Design review: a nanobody against a DUF2442 domain protein

The target is a DUF2442 domain-containing protein from Bacteroidota, and the sequence used may cover just one domain of it.

Target sequence: MEKAYNIDSVLITDEHLILVIDNQEYKFLLSDISEKLSRASDMERNDFRISPSGYGIHWRLLDEDISLNGLFSKSR

The binder is a 124-residue nanobody (VHH), numbered sequentially along the chain rather than by an antibody scheme.

Starting sequence: QVQLQESGGGLVQAGGSLKLSCTASGLTSSLQTEGWFRQIARKKREFVASIIISNGDTNYLDSVKGRFIISRDDAKNTLYLQMNSLKPEDTAVYYCAASARYITRPKERLFFYWGQGTQVTVSS

Computed backbone of the complex, before any changes:
Amino acid sequence: MEKAYNIDSVLITDEHLILVIDNQEYKFLLSDISEKLSRASDMERNDFRISPSGYGIHWRLLDEDISLNGLFSKSR
Amino acid sequence: QVQLQESGGGLVQAGGSLKLSCTASGLTSSLQTEGWFRQIARKKREFVASIIISNGDTNYLDSVKGRFIISRDDAKNTLYLQMNSLKPEDTAVYYCAASARYITRPKERLFFYWGQGTQVTVSS
């Protein structure tokens, strides 16, 4: 059963994807989760949309998707 | 860094309208979310409205929905708050705020840059 997440905010830097979910911060190294994001420009990294259901994040210029369930299963 | 400067506050009669502006300068290309907060006397600062710069998605405090409209002029790097049907309980210092975060559930602590505030006073 996939978990829907109540995302408060998303921040992406040149090294990290940082999520705040229910007031809790989670930090992911881009080189661990996506080579495309790790190598992208600032403009490419910052052009994303969060799915309406909270299941994932999509980067239009990179055609890259990251599943939140996938992130939390790897980072544990 | 980023500097925010509000303008457009003042005294207005109940039922009237006022338009606030906030001009951003500095390293603004990193910003993703802008918004308005207000501080009513002796209360904590409360969220009013926010907009996502990249796609225009908005959020509003329930009590201002339908009366307040947040918008941007991207060319001028300026955020607006059109406040209609103003009530005495809207009297507050209004603050412009901004963040590099894409904020979907607005909370004060997620906004990193703040203006100095502009007073809005709604008389009966």
């Amino acid at each position: 059963m996939e978990k829907a997440y109540n995302i408060d905010s998303v921040l992406i830097t040149d090294e990290h994807l940082i999520l705040v979910i229910d007031n809790q911060e989670y930090k992911f190294l881009l080189s661990d989760i996506s080579e495309k994001l790790s190598r992208a420009s600032d403009m490419e990294r910052n052009d994303f949309r969060i799915s309406p259901s909270g299941y994932g994040i999509h980067w239009r210029l990179l055609d890259e998707d990251i599943s939140l369930n996938g992130l939390f299963s790897k980072s544990r | 860094q980023v500097q925010l400067q509000e303008s457009g506050g003042g005294l207005v009669q109940a039922g009237g309208s006022l338009k606030l502006s906030c001009t951003a300068s500095g390293l603004t290309s990193s910003l993703q979310t802008e918004g308005w907060f207000r501080q009513i006397a002796r209360k904590k600062r409360e969220f009013v409205a926010s907009i996502i710069i990249s796609n225009g998605d908005t959020n509003y405090l329930d009590s201002v929905k339908g009366r307040f409209i947040i918008s941007r002029d991207d060319a001028k790097n300026t955020l607006y708050l059109q406040m209609n049907s103003l009530k005495p309980e809207d009297t507050a210092v209004y603050y412009c705020a901004a963040s590099a975060r894409y904020i979907t559930r607005p909370k004060e602590r997620l906004f990193f840059y703040w203006g100095q505030g502009t007073q809005v006073t709604v008389s009966s």

The site centres on the target's strand from Asp8 to Leu11, bordered by hydrophobic Val20, Phe48 and Ile50 and polar Asp22, Asn23, Glu25 and Asn46. The starting binder lays CDR3 along this strand, pairing backbone to backbone with target Asp8 and Val10, while its CDR1 residue Gln32 reaches target Asn46.

All structures and outcomes here are computed predictions, and none has been verified by measurement. Each trial mutates the template, meaning the best design so far.

Trial 1. With L110F included, the binder is predicted to outbind the template. Leu110 in CDR3 packs against target Asp8 and Val20, and phenylalanine extends this to Ser9, probably because its ring covers more of the strand. Binder Arg101 gains packing on target Leu11 but loses its salt bridge to Glu25, and binder Arg105 lets go of target Asn6. L110F joins the template.

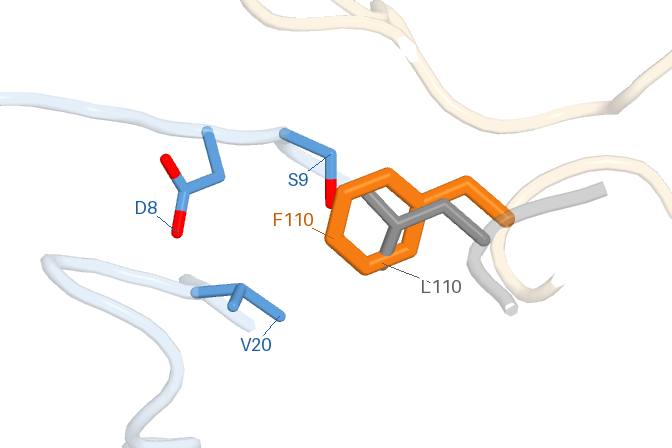
L110F beside target Asp8, Ser9 and Val20, with the old side chain in gray, the new one in orange and target residues in blue. In every panel, a dashed line is a polar contact in that particular model; the text follows the consensus of the predictions, so the two can differ.

Trial 2. The predicted binding outcome for R101I, relative to the template, is a large loss. Arg101 in CDR3 hydrogen-bonds to target Ser9 and packs on Ser9 and Leu11. With isoleucine, no reliable binding arrangement emerges. A short, branched hydrocarbon presumably cannot replace both the reach and the polar tip of arginine. Arg101 stays.

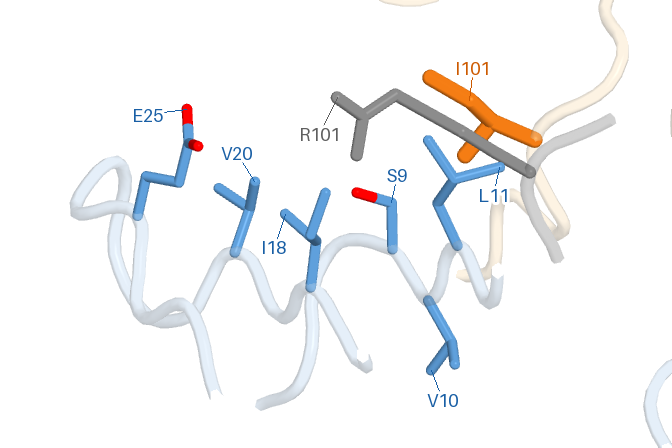
R101I with target Ser9, Val10, Leu11 and Glu25.

Trial 3. When R109G is introduced, the modelled complex is about as tight as the template's. Arg109 in CDR3 hydrogen-bonds to target Asn23, whereas glycine makes no lasting contact. Binder Asn55 also comes off target Arg49. Both interactions appear dispensable, but the mutation offers no gain and is set aside.

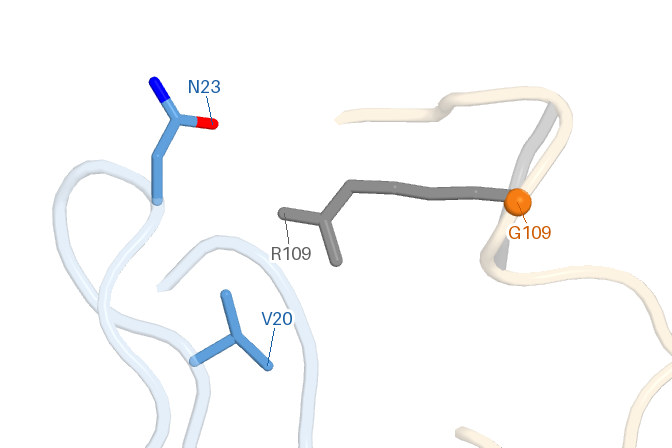
R109G near target Val20 and Asn23.

Trial 4. With F110M included, the binder is expected to underperform the template by a wide margin. Phe110 rests on target Asp8, Ser9 and Val20, and methionine leaves the binder's placement uncertain. Since leucine supports a complex here, hydrophobicity alone seems insufficient, and the flexible, unbranched methionine may have an unsuitable shape. Phe110 is kept.

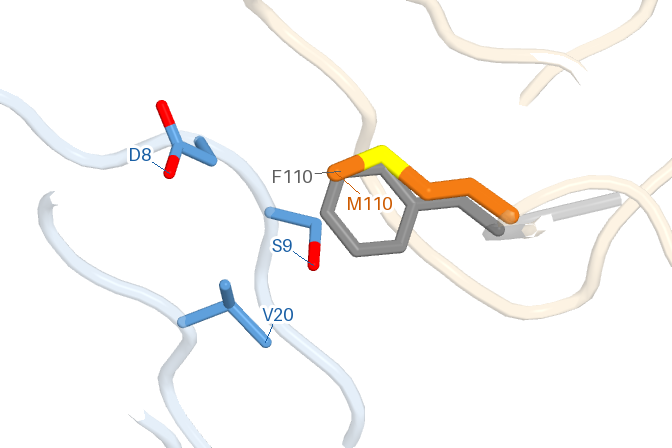
F110M with target Asp8, Ser9 and Val20.

Trial 5. For P106G, the computed binding outcome against the template is a large loss. Neither proline nor glycine at this CDR3 position holds a steady target contact, although neighbouring Arg105 loses its salt bridge to target Asp22. The likelier cause is indirect: proline restricts the backbone, and glycine may let the loop drift from its binding shape. Pro106 remains.

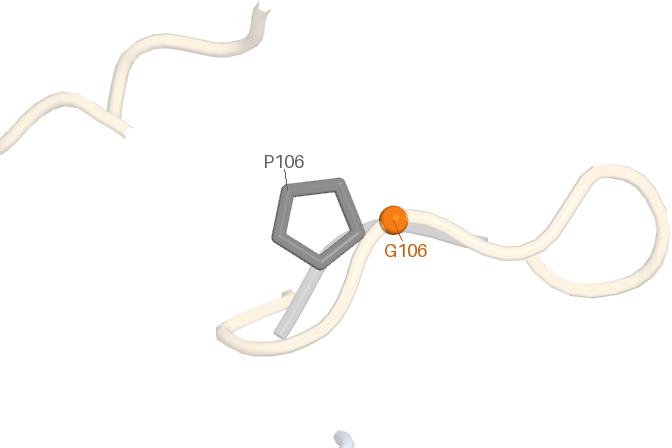
P106G, with no target residue close enough to be drawn.

Trial 6. When Y102V is introduced, predicted binding is essentially no different from the template's. Tyr102 in CDR3 makes a backbone hydrogen bond with target Val10 and packs on Phe48 and Ile50. Valine preserves these, though binder Asn55 leaves target Arg49. A smaller hydrophobic group apparently serves this patch adequately. The template is unchanged.

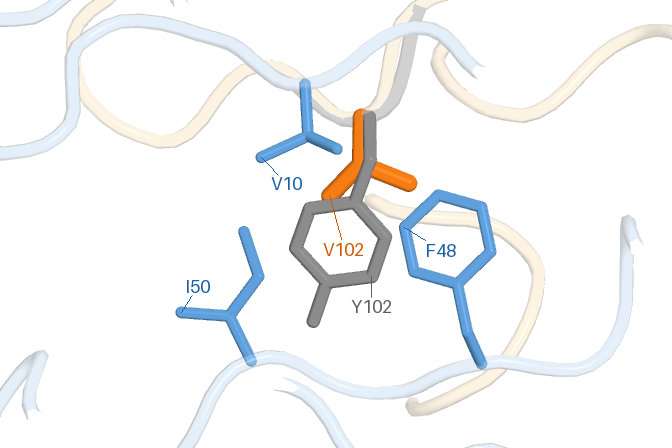
Y102V against target Val10, Phe48 and Ile50.

Trial 7. With F110S included, the binder is predicted to fall far short of the template. The phenylalanine ring covers target Asp8, Ser9 and Val20, while the serine variant yields no dependable complex. A small polar group probably leaves Val20 without a packing partner. The mutation is dropped.

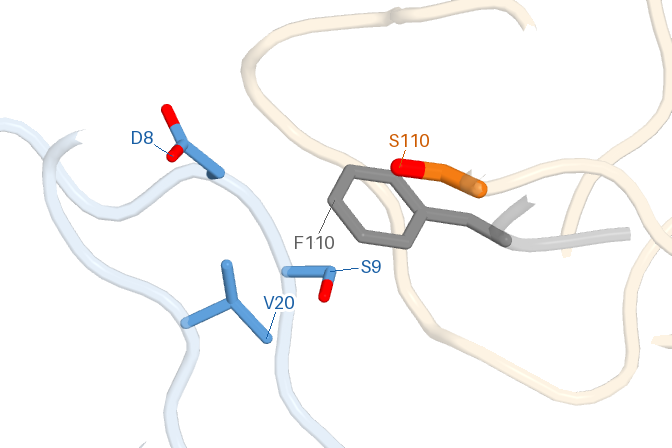
F110S with target Asp8, Ser9 and Val20.

Trial 8. The expected binding outcome for R109A, compared with the template, is a wash. Like glycine, alanine gives up the hydrogen bond to target Asn23 and forms no stable contact, and binder Asn55 again parts from target Arg49. This strengthens the inference that the side chain at 109 contributes little. Arg109 stays.

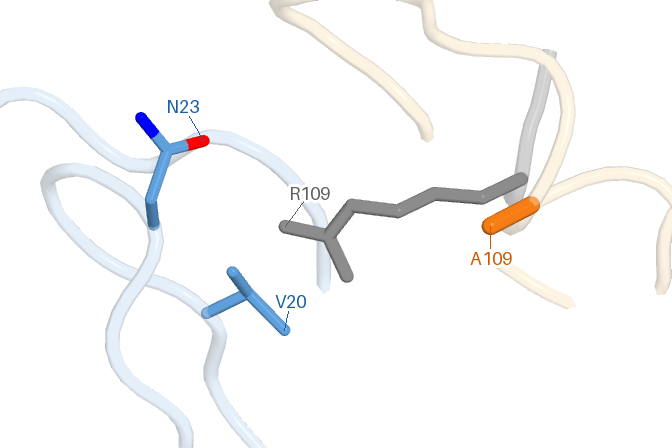
R109A near target Val20 and Asn23.

Trial 9. When I103Y is introduced, the modelled complex is much weaker than the template's. Ile103 in CDR3 only grazes target Asp8 and Ser9, yet with tyrosine the binder cannot be placed reliably. Direct contacts do not explain this, though the ring may disturb the loop's own packing. Ile103 is retained.

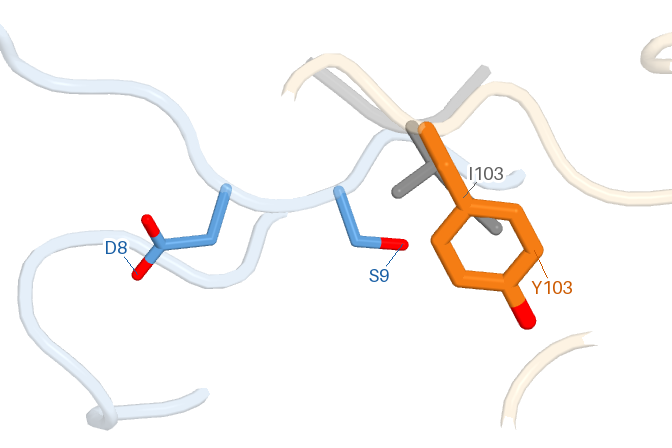
I103Y beside target Asp8 and Ser9.

Trial 10. With T104Y included, the binder is predicted to outbind the template. Thr104 in CDR3 hydrogen-bonds to the backbone of target Ile7 and Asp8. Tyrosine keeps the backbone pairing with Asp8 and trades the side-chain bonds for packing on Ile7, Asp8, Val10 and Ile50. Covering this largely hydrophobic patch plausibly explains the gain.

Binder Tyr102 meanwhile gives up target Ile50 and hydrogen-bonds to the Asn46 backbone, a bond that binder Gln32 loses. Binder Arg101 regains its salt bridge to target Glu25, and binder Asn55 leaves target Arg49. T104Y is carried forward.

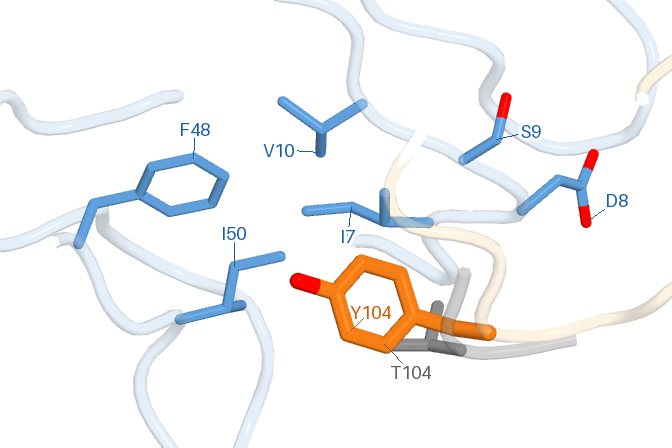
T104Y among target Ile7, Asp8, Val10 and Ile50.

Trial 11. For I103A, the predicted binding outcome relative to the template is a large loss. Alanine brushes target Asp8 and Ser9 just as isoleucine does, so the contacts offer no explanation. With both larger and smaller replacements faring badly, Ile103 may be a closely fitted support for the loop. It stays.

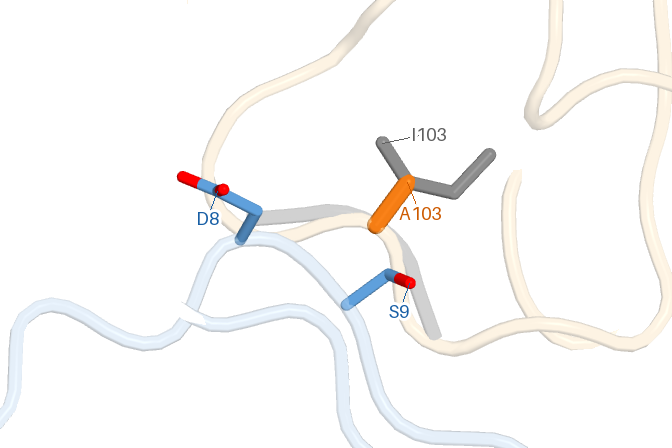
I103A beside target Asp8 and Ser9.

Trial 12. When R105P is introduced, the complex is computed to be far weaker than the template's. Arg105 in CDR3 pairs its backbone with target Asp8, packs on it, forms salt bridges with Asp8 and Asp22, and hydrogen-bonds to the Asn6 backbone. Proline gives no convincing bound structure. Its constrained ring and missing amide hydrogen probably disrupt the strand pairing. It is not adopted.

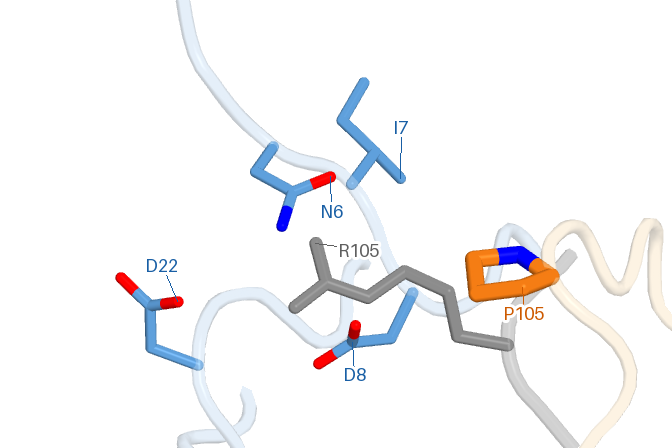
R105P with target Asn6, Ile7, Asp8 and Asp22.

Trial 13. With R105T included, the binder is expected to track the template closely. Threonine loses arginine's salt bridges and the bond to target Asn6, but keeps the backbone pairing and packing with Asp8 and adds a hydrogen bond to it. Set beside proline, this suggests that the backbone matters more than the charge. It also makes the lost Asp22 salt bridge an unlikely sole cause in trial 5. Arg105 remains.

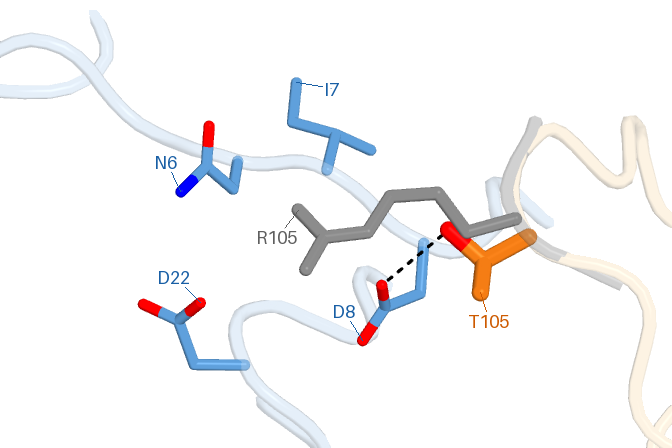
R105T with target Asn6, Ile7, Asp8 and Asp22.

Trial 14. The predicted binding outcome for Y102F, with the template as the comparison, is a gain. Phenylalanine keeps the backbone bond with target Val10 and the packing on Phe48, and it packs on Asn46 where tyrosine hydrogen-bonded to that residue's backbone. The hydroxyl may cost more to strip of water than its bond repays, consistent with valine managing without one. Y102F enters the template.

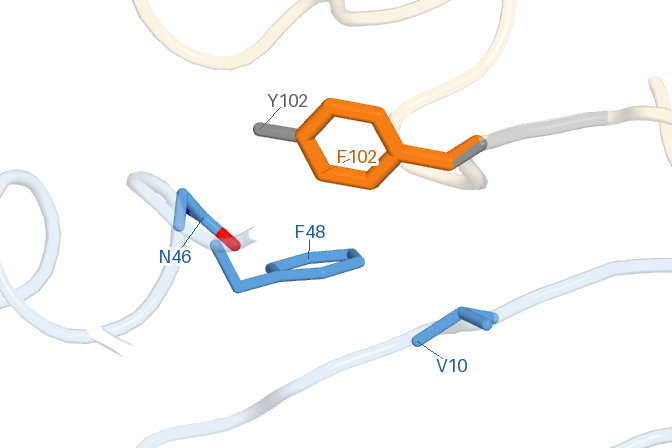
Y102F against target Val10, Asn46 and Phe48.

Trial 15. When K107R is introduced, the modelled complex is about as tight as the template's. Lys107 in CDR3 now only skims target Asn23, while arginine forms a salt bridge with Asp8. That aspartate already pairs with binder Arg105, so another positive partner may add little. Lys107 is kept.

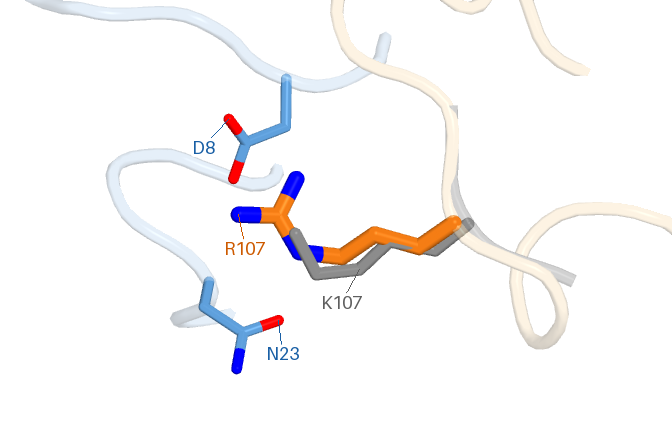
K107R near target Asp8 and Asn23.

Trial 16. With Q32R included, the binder is predicted to perform much like the template. Gln32 in CDR1 makes only marginal contact with target Asn46, whereas arginine packs on it and forms a salt bridge with Asp42. Water probably competes well for these peripheral charges. The template keeps Gln32.

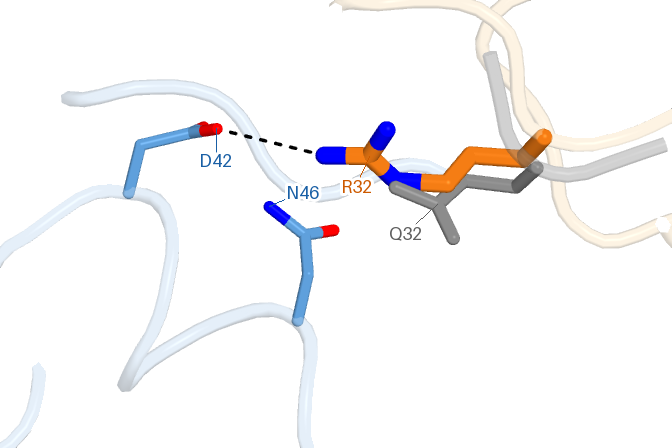
Q32R near target Asp42 and Asn46.

Trial 17. For F110L, the computed binding outcome against the template is a wash. Restoring leucine keeps the packing on target Val20 but loses that on Asp8 and Ser9. Binder Lys107 gains a salt bridge to target Asp8, and binder Arg109 a hydrogen bond to the Asn23 backbone. These may compensate, and the advantage of phenylalanine in trial 1 seems to depend on the surrounding residues. Phe110 stays.

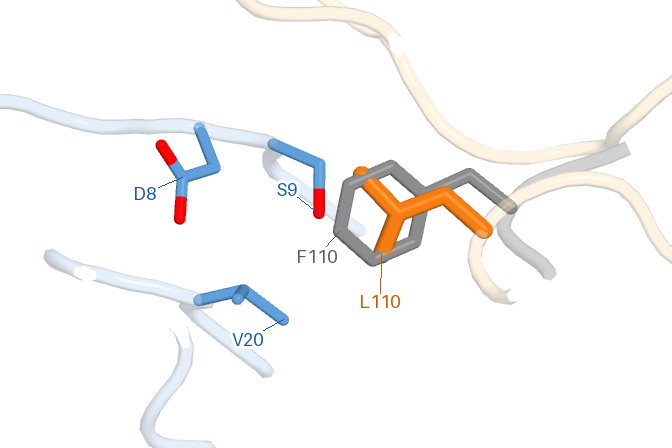
F110L with target Asp8, Ser9 and Val20.

The best design carries Y102F, T104Y and L110F, all in CDR3. It is predicted to bind far better than the starting nanobody, and its interface is modelled with confidence.

Final sequence: QVQLQESGGGLVQAGGSLKLSCTASGLTSSLQTEGWFRQIARKKREFVASIIISNGDTNYLDSVKGRFIISRDDAKNTLYLQMNSLKPEDTAVYYCAASARFIYRPKERFFFYWGQGTQVTVSS

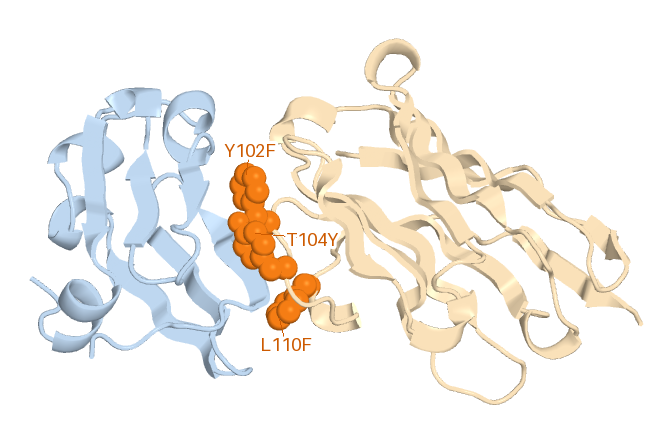
The whole final complex, with the target in pale blue, the binder in pale orange and side chains that differ from the start as orange spheres.

For this target, the predictions favor a CDR3 that pairs its backbone with target Asp8 and Val10 and covers the adjoining hydrophobic surface. At binder position 104 they favor tyrosine, lying across target Ile7, Val10 and Ile50. At 102 they favor phenylalanine against target Asn46 and Phe48, although valine matches tyrosine in an earlier template. Position 110 suits phenylalanine or leucine over target Val20, and 101 suits arginine, whose long chain and charged tip engage target Ser9, Leu11 and Glu25. Position 105 accepts arginine or threonine, both of which preserve the backbone pairing.

The predictions also favor keeping binder Ile103 and Pro106, which probably shape the loop despite having little or no target contact. They argue against isoleucine at 101, proline at 105, and methionine or serine at 110. Extra salt bridges from binder positions 32 and 107 bring no clear predicted benefit, and the side chain at 109 can be removed at little predicted cost.